Target, the tRNA-binding domain of Enterococcus faecalis methionine–tRNA ligase: DFDKVELKVAEVIDCKKVKGADKLLQFRLDAGDENHRQILSGIAEFYPDPAALIGKKVVIVANLKPRKMRGQISQGMILSAESPEGKLQIVEAPKEMPNGAGIA

Starting design, a 92-residue minibinder: ERRIELDGLTVVVTRDFSELYDEDDPSAFVAATVTYPNGVRFRLDSPKGPDLFRQFGLVDEDDLSDEAFARRMAELAVRIARKAARFLGVDQ

The binder's fourth strand pairs with the target backbone at Ser80 and Glu82. Its first helix lies against target Leu64 and Arg67, and its second covers a nonpolar surface including target Val5, Val61 and Ile103. All structures and binding effects described here come from computation, not measurement.

## Mutant 1

What happens with Tyr21→Val + Leu44→Ile + Asp45→Phe in the binder?

Prediction: Computed binding goes down, so the starting design remains the incumbent, the best so far. On the fourth strand, Phe45 gains packing but forfeits aspartate's hydrogen bonds to target Ser41 and the Gly42 backbone, plausibly a poor trade. Ile44 loses target Leu79, while loop position 21 stays marginal.

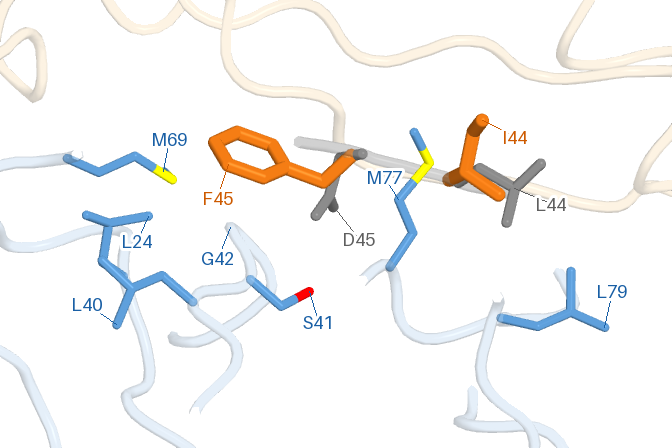
Asp45→Phe + Leu44→Ile, with old side chains gray, new ones orange, and target residues including Ser41, Gly42 and Met77 blue. These views use one predicted model apiece and draw its polar contacts as dashes; the text goes by what most predictions agree on, which may be fewer bonds.

## Mutant 2

How does the binder take Arg43→Lys + Phe53→Tyr?

Prediction: It underperforms badly in silico. Lys43 keeps the backbone bond to target Ser80, but Tyr53, on the first helix, lets go of target Phe2. The fourth strand also loses some packing against target Ser74, Met77 and Leu79, suggesting that even conservative changes can disturb the fit.

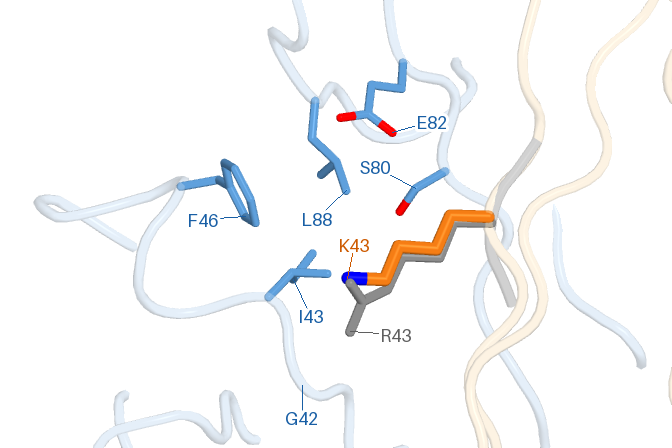
Arg43→Lys beside target Ser80 and Leu88.

## Mutant 3

What follows from Arg43→Gln + Arg79→Lys + Phe87→Val?

Prediction: The modelled interaction gets weaker. The binder shifts, and Gln43 lacks the backbone bond to target Ser80, which may loosen the strand pairing. On the second helix, Lys79 preserves a salt bridge to target Asp3, while the smaller Val87 exchanges target Ala93 and Met97 for Val59 and Val91.

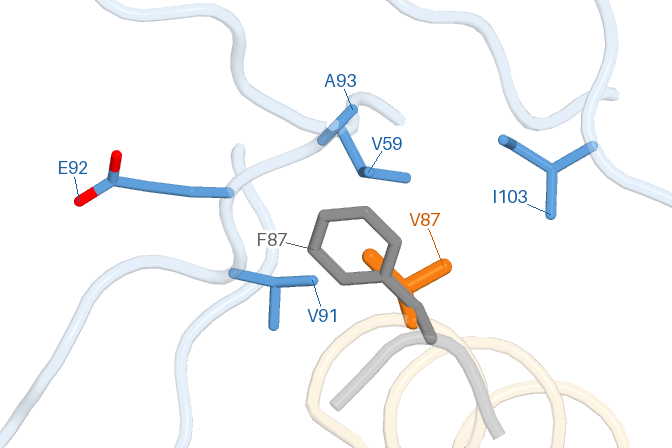
Phe87→Val near target Val59, Val91 and Ile103, with the old binder overlaid on the new pose.

## Mutant 4

Where does Leu20→Met + Met73→Phe + Ala84→Val lead?

Prediction: Predicted affinity decreases. Loop residue Met20 keeps target Leu24 but loses Met69. On the second helix, Phe73 finds no lasting partner and Val84 settles against target Leu79. Binder Phe56 also loses target Phe2, so the added bulk seems to buy little.

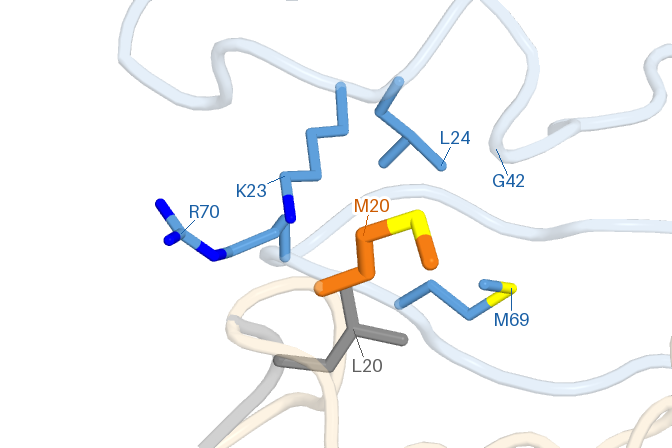
Leu20→Met with target Leu24 and Met69.

## Mutant 5

What about Leu20→Ala + Asp45→His + Leu52→Tyr + Leu58→Trp?

Prediction: This set is predicted to be strongly deleterious. Ala20 gives up target Leu24 and Met69, and His45 lacks the hydrogen bonds to target Ser41 and Gly42. Tyr52 reaches target Met77 and Trp58 reaches target Phe2, but the new aromatic contacts apparently cannot compensate.

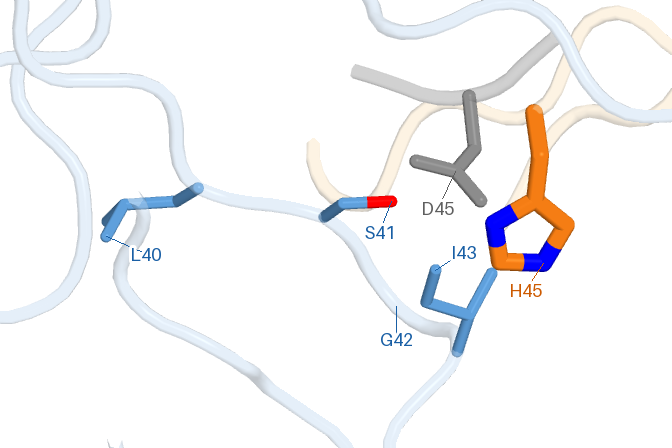
Asp45→His next to target Ser41 and Gly42.

## Mutant 6

How does Asp45→Ser + Phe56→Tyr fare?

Prediction: Computed binding goes down sharply. No reliable bound arrangement emerges, so there are no new contacts to explain it. In the incumbent, Asp45 bonds to target Ser41 and Gly42, and Phe56 touches target Phe2, Val5 and Leu64. Neither change can be blamed alone.

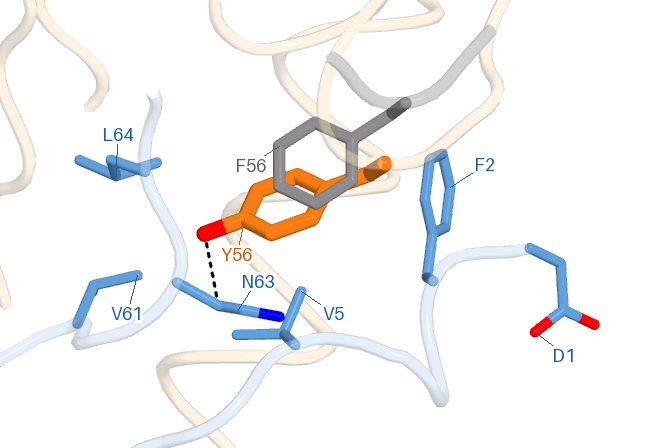
Phe56→Tyr with target Phe2, Val5 and Leu64.

## Mutant 7

What would you expect of Glu19→Trp + Asp45→Ile + Ile80→Tyr?

Prediction: Predicted affinity decreases greatly, and the binder's placement becomes uncertain. Glu19 originally rests against target Lys23, and Ile80 among target Val5, Leu7 and Val61. Tyrosine might crowd that patch, and isoleucine at 45 has no side-chain hydrogen bonds to offer.

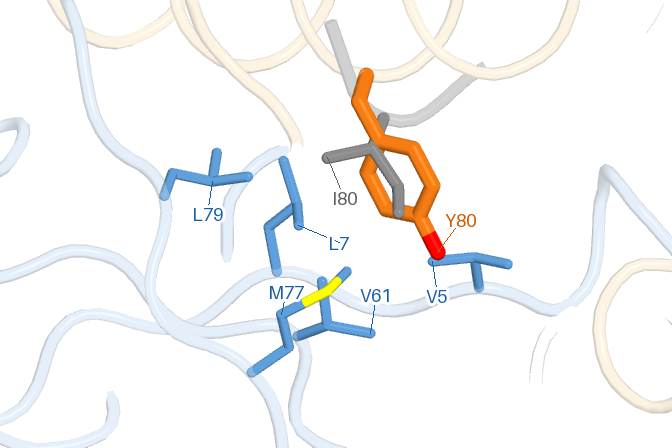
Ile80→Tyr with target Val5, Leu7 and Val61.

## Mutant 8

Which way does Asp16→Gln + Leu52→Phe move things?

Prediction: The modelled interaction gets much weaker. Neutral Gln16, on the second strand, loses the salt bridge to target Lys23, and binder Glu19 leaves that lysine too. Phe52 keeps target Leu64 but trades Arg67 for Met77. Losing contact with these basic residues may contribute.

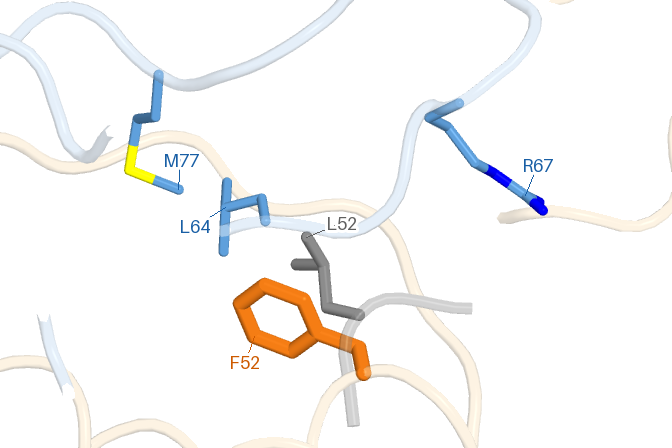
Leu52→Phe among target Leu64, Arg67 and Met77.

## Mutant 9

What comes of Arg43→His + Asp45→Asn + Arg72→Val + Phe87→Asp?

Prediction: The mutant underperforms severely in silico. With no dependable model of the complex, only the old contacts offer clues. Arg43 and Asp45 bond to target Ser80 and Ser41 respectively, while Arg72 merely grazes target Phe2. Phe87 sits against target Ala93, Met97 and Ile103, where a charge would probably be costly to bury.

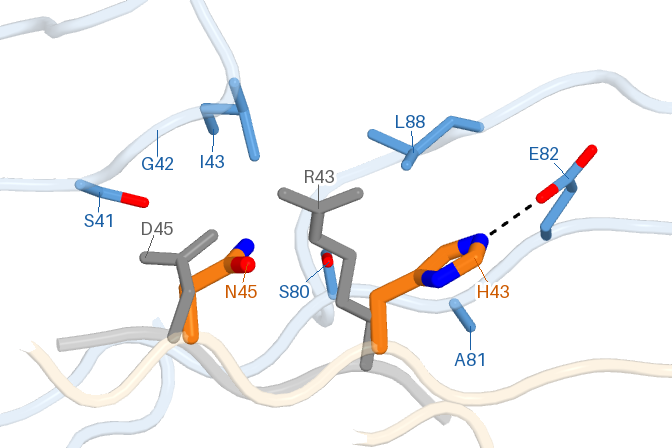
Arg43→His + Asp45→Asn with target Ser41, Gly42 and Ser80.

## Mutant 10

How does Arg43→Tyr + Leu52→Asp + Phe56→Tyr + Arg79→Met compare?

Prediction: Predicted affinity increases, and all four changes pass into a new incumbent. Tyr43 retains the backbone bond to target Ser80 and adds packing on Ile43, Ser80 and Leu88. Asp52 replaces leucine's packing with a salt bridge to target Arg67. Tyr56 hydrogen-bonds to the target Asn63 backbone, and Met79 leaves target Phe2 and Asp3 for Val5.

Each new contact suits its partner's chemistry, but none is tested alone. Tyr56 also appears in mutant 6, so the accompanying changes evidently matter.

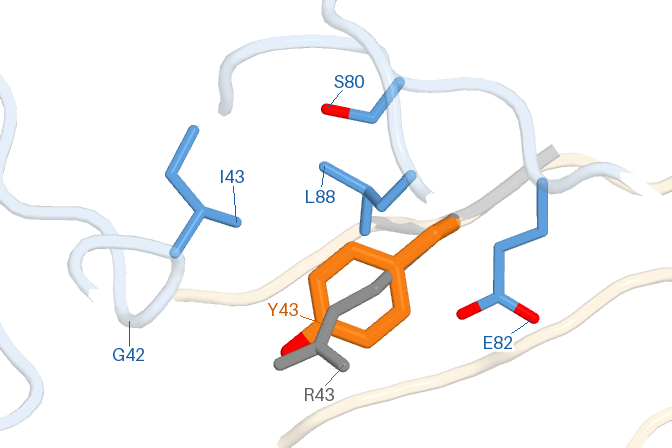
Arg43→Tyr beside target Ile43, Ser80 and Leu88.

## Mutant 11

What does Ser27→Leu + Asp52→Glu do to this incumbent?

Prediction: Computed binding goes down. Loop residue Leu27 gains target Met69, but Glu52 rests on target Leu64 without the salt bridge to Arg67. Its charge is unchanged, suggesting that side-chain length matters for this pairing.

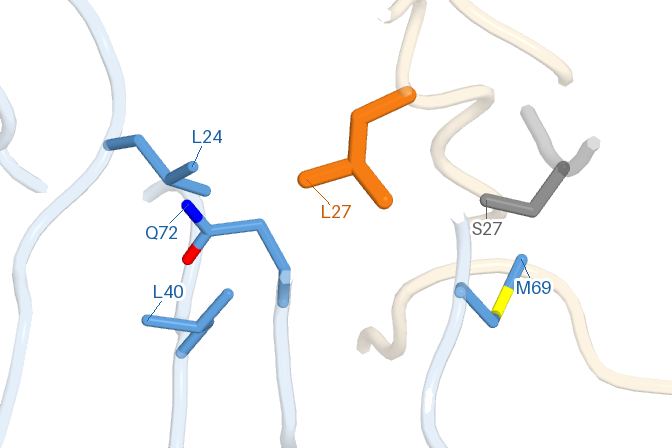
Ser27→Leu near target Leu24 and Met69, with the old binder overlaid on the new pose.

## Mutant 12

And Phe29→Ser + Lys48→Tyr + Leu76→Val + Met79→Trp?

Prediction: Together they are predicted to be highly deleterious. On the third strand, Ser29 loses the ring's contacts with target Leu24 and Met69, probably leaving nonpolar surface uncovered. Tyr48 meets target Leu64, and Val76 and Trp79 reach target Phe2, without rescuing the combination.

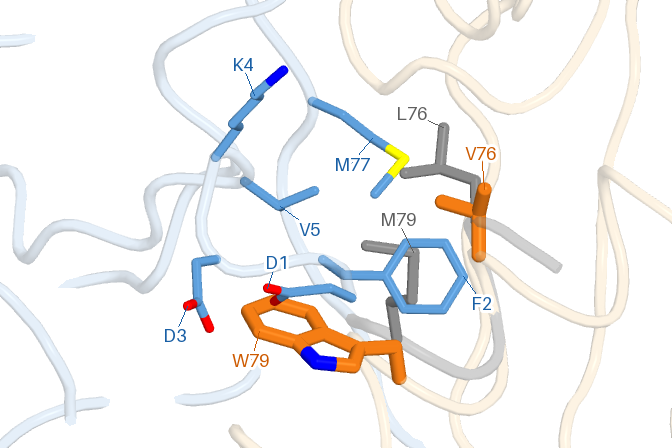
Met79→Trp + Leu76→Val near target Phe2 and Val5.

## Mutant 13

What is the effect of Tyr43→Ala + Leu76→Ile + Arg86→Phe?

Prediction: Predicted affinity decreases steeply, and the binder cannot be placed reliably. Alanine removes the ring that covers target Ile43, Ser80 and Leu88, a plausible cost. However, Arg86 touches target Phe2 and Leu76 skims target Val5 and Met77, so the cause stays open.

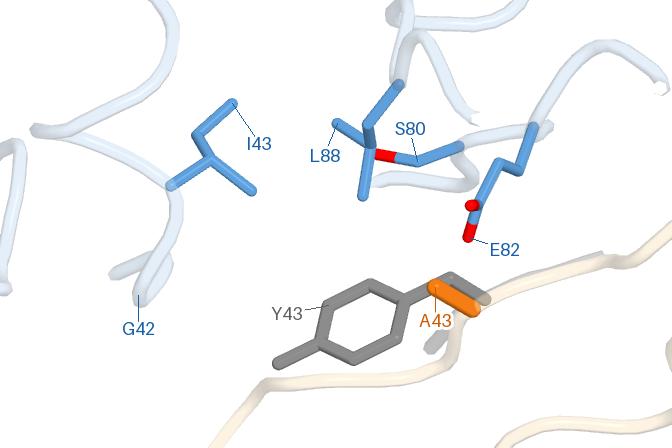
Tyr43→Ala with target Ile43, Ser80 and Leu88.

## Mutant 14

How does the binder respond to Leu20→Phe + Leu44→Phe?

Prediction: The modelled interaction gets stronger, making this the incumbent. Phe20 settles onto target Met69, which leucine only brushes, and Phe44 maintains contact with target Met77. Binder Ala84 also gains target Leu79. Aromatic rings often pack well against methionine, which may explain the pair's advantage.

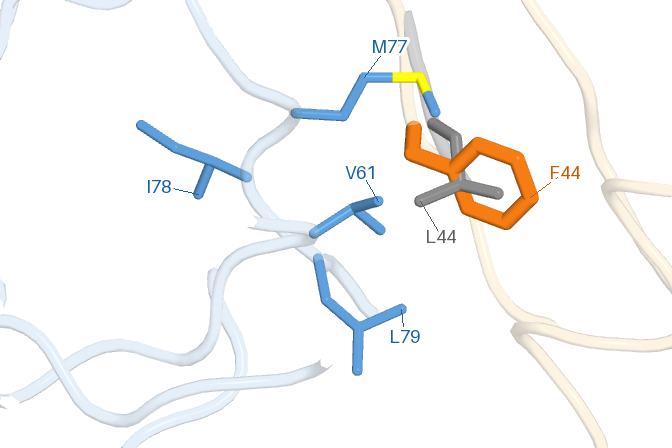
Leu44→Phe near target Val61, Met77 and Leu79.

## Mutant 15

Where does Lys48→Phe + Arg71→Asp + Arg72→Glu take us?

Prediction: The trio is predicted to be beneficial and is carried forward. Phe48, on the fourth strand, keeps target Leu64 and adds Met77, a natural setting for a nonpolar ring. Binder Asp22 and Asp25 gain contacts with target Lys68 and Arg67. Helix positions 71 and 72 have no lasting target contact before or after, so any contribution is presumably indirect.

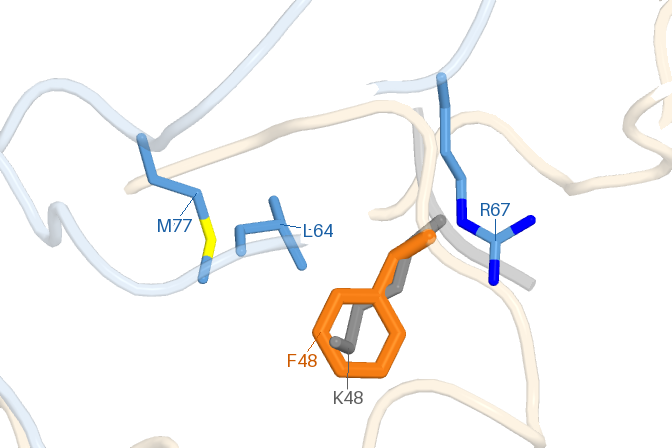
Lys48→Phe beside target Leu64 and Met77.

## Mutant 16

What results from Phe48→Tyr + Gln55→Asp + Tyr56→Phe + Phe87→Ile?

Prediction: Computed binding goes down a long way. Tyr48 adds a hydrogen bond to the target backbone at Gly76, but Asp55 and Phe56 lose those at target Lys65 and Asn63. Ile87 keeps target Ile103 and drops Met97. The losses may outweigh the gains, which include a bond from the Phe56 backbone to target Lys4.

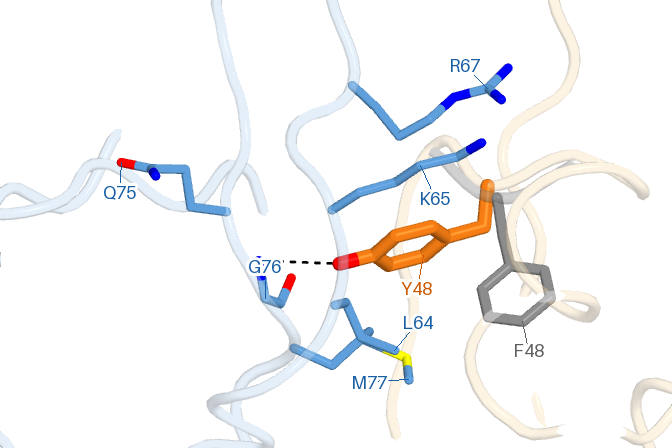
Phe48→Tyr near target Leu64, Gly76 and Met77.

## Mutant 17

How does Asp22→Ser + Asp25→Glu + Tyr43→Trp + Gln55→Ala turn out?

Prediction: It underperforms the incumbent in silico. Trp43 preserves tyrosine's contacts, so lost polar interactions seem the likelier cause. Loop residues Ser22 and Glu25 lose the salt bridges to target Lys68 and Arg67, although glutamate keeps the charge. Ala55 gives up the bond to the target Lys65 backbone.

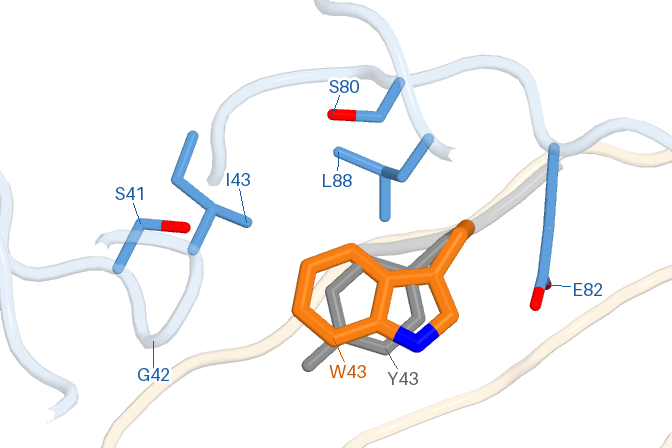
Tyr43→Trp beside target Ile43, Ser80 and Leu88.

## What does this target want?

The best design is mutant 15, which also carries the changes of mutants 10 and 14. It far outperforms the start in silico, with a confidently predicted interface.

Its sequence: ERRIELDGLTVVVTRDFSEFYDEDDPSAFVAATVTYPNGVRFYFDSPFGPDDFRQYGLVDEDDLSDEAFADEMAELAVMIARKAARFLGVDQ

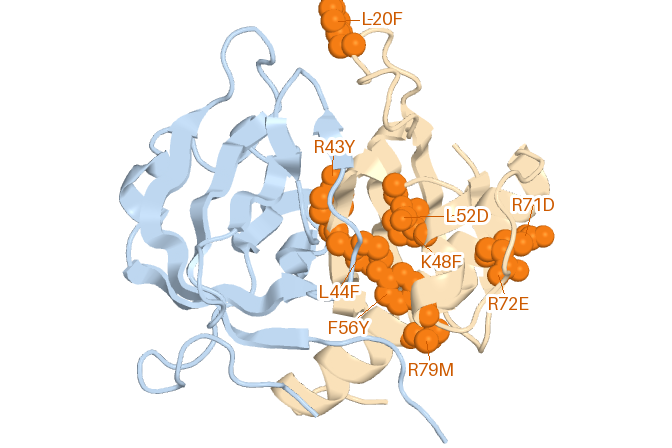
The final complex, with the target pale blue, the binder pale orange and side chains that differ from the start as orange spheres.

Because every mutant combines changes, preferences at single positions are inferences. The predictions favor a binder strand whose residues 41 and 43 pair with the backbone of target Glu82 and Ser80. They favor aromatic side chains along it: Tyr43 over target Ile43 and Leu88, Phe44 on target Met77, and Phe48 across target Leu64 and Met77. Binder Phe20, Phe29, Ile80 and Phe87 extend the packing.

Around this core, they favor well-placed polar groups. Asp45 bonds to target Ser41 and Gly42, and every mutant replacing it underperforms in silico. Aspartates at binder positions 22, 25, 51 and 52 meet the basic stretch of target Lys65, Arg67 and Lys68, while binder Gln55 and Tyr56 hydrogen-bond to the target backbone.

The predictions argue against shrinking the rings at binder positions 29, 43 and 87, lengthening Asp25 or Asp52, and trading the hydrogen bonds at position 45 for bulk.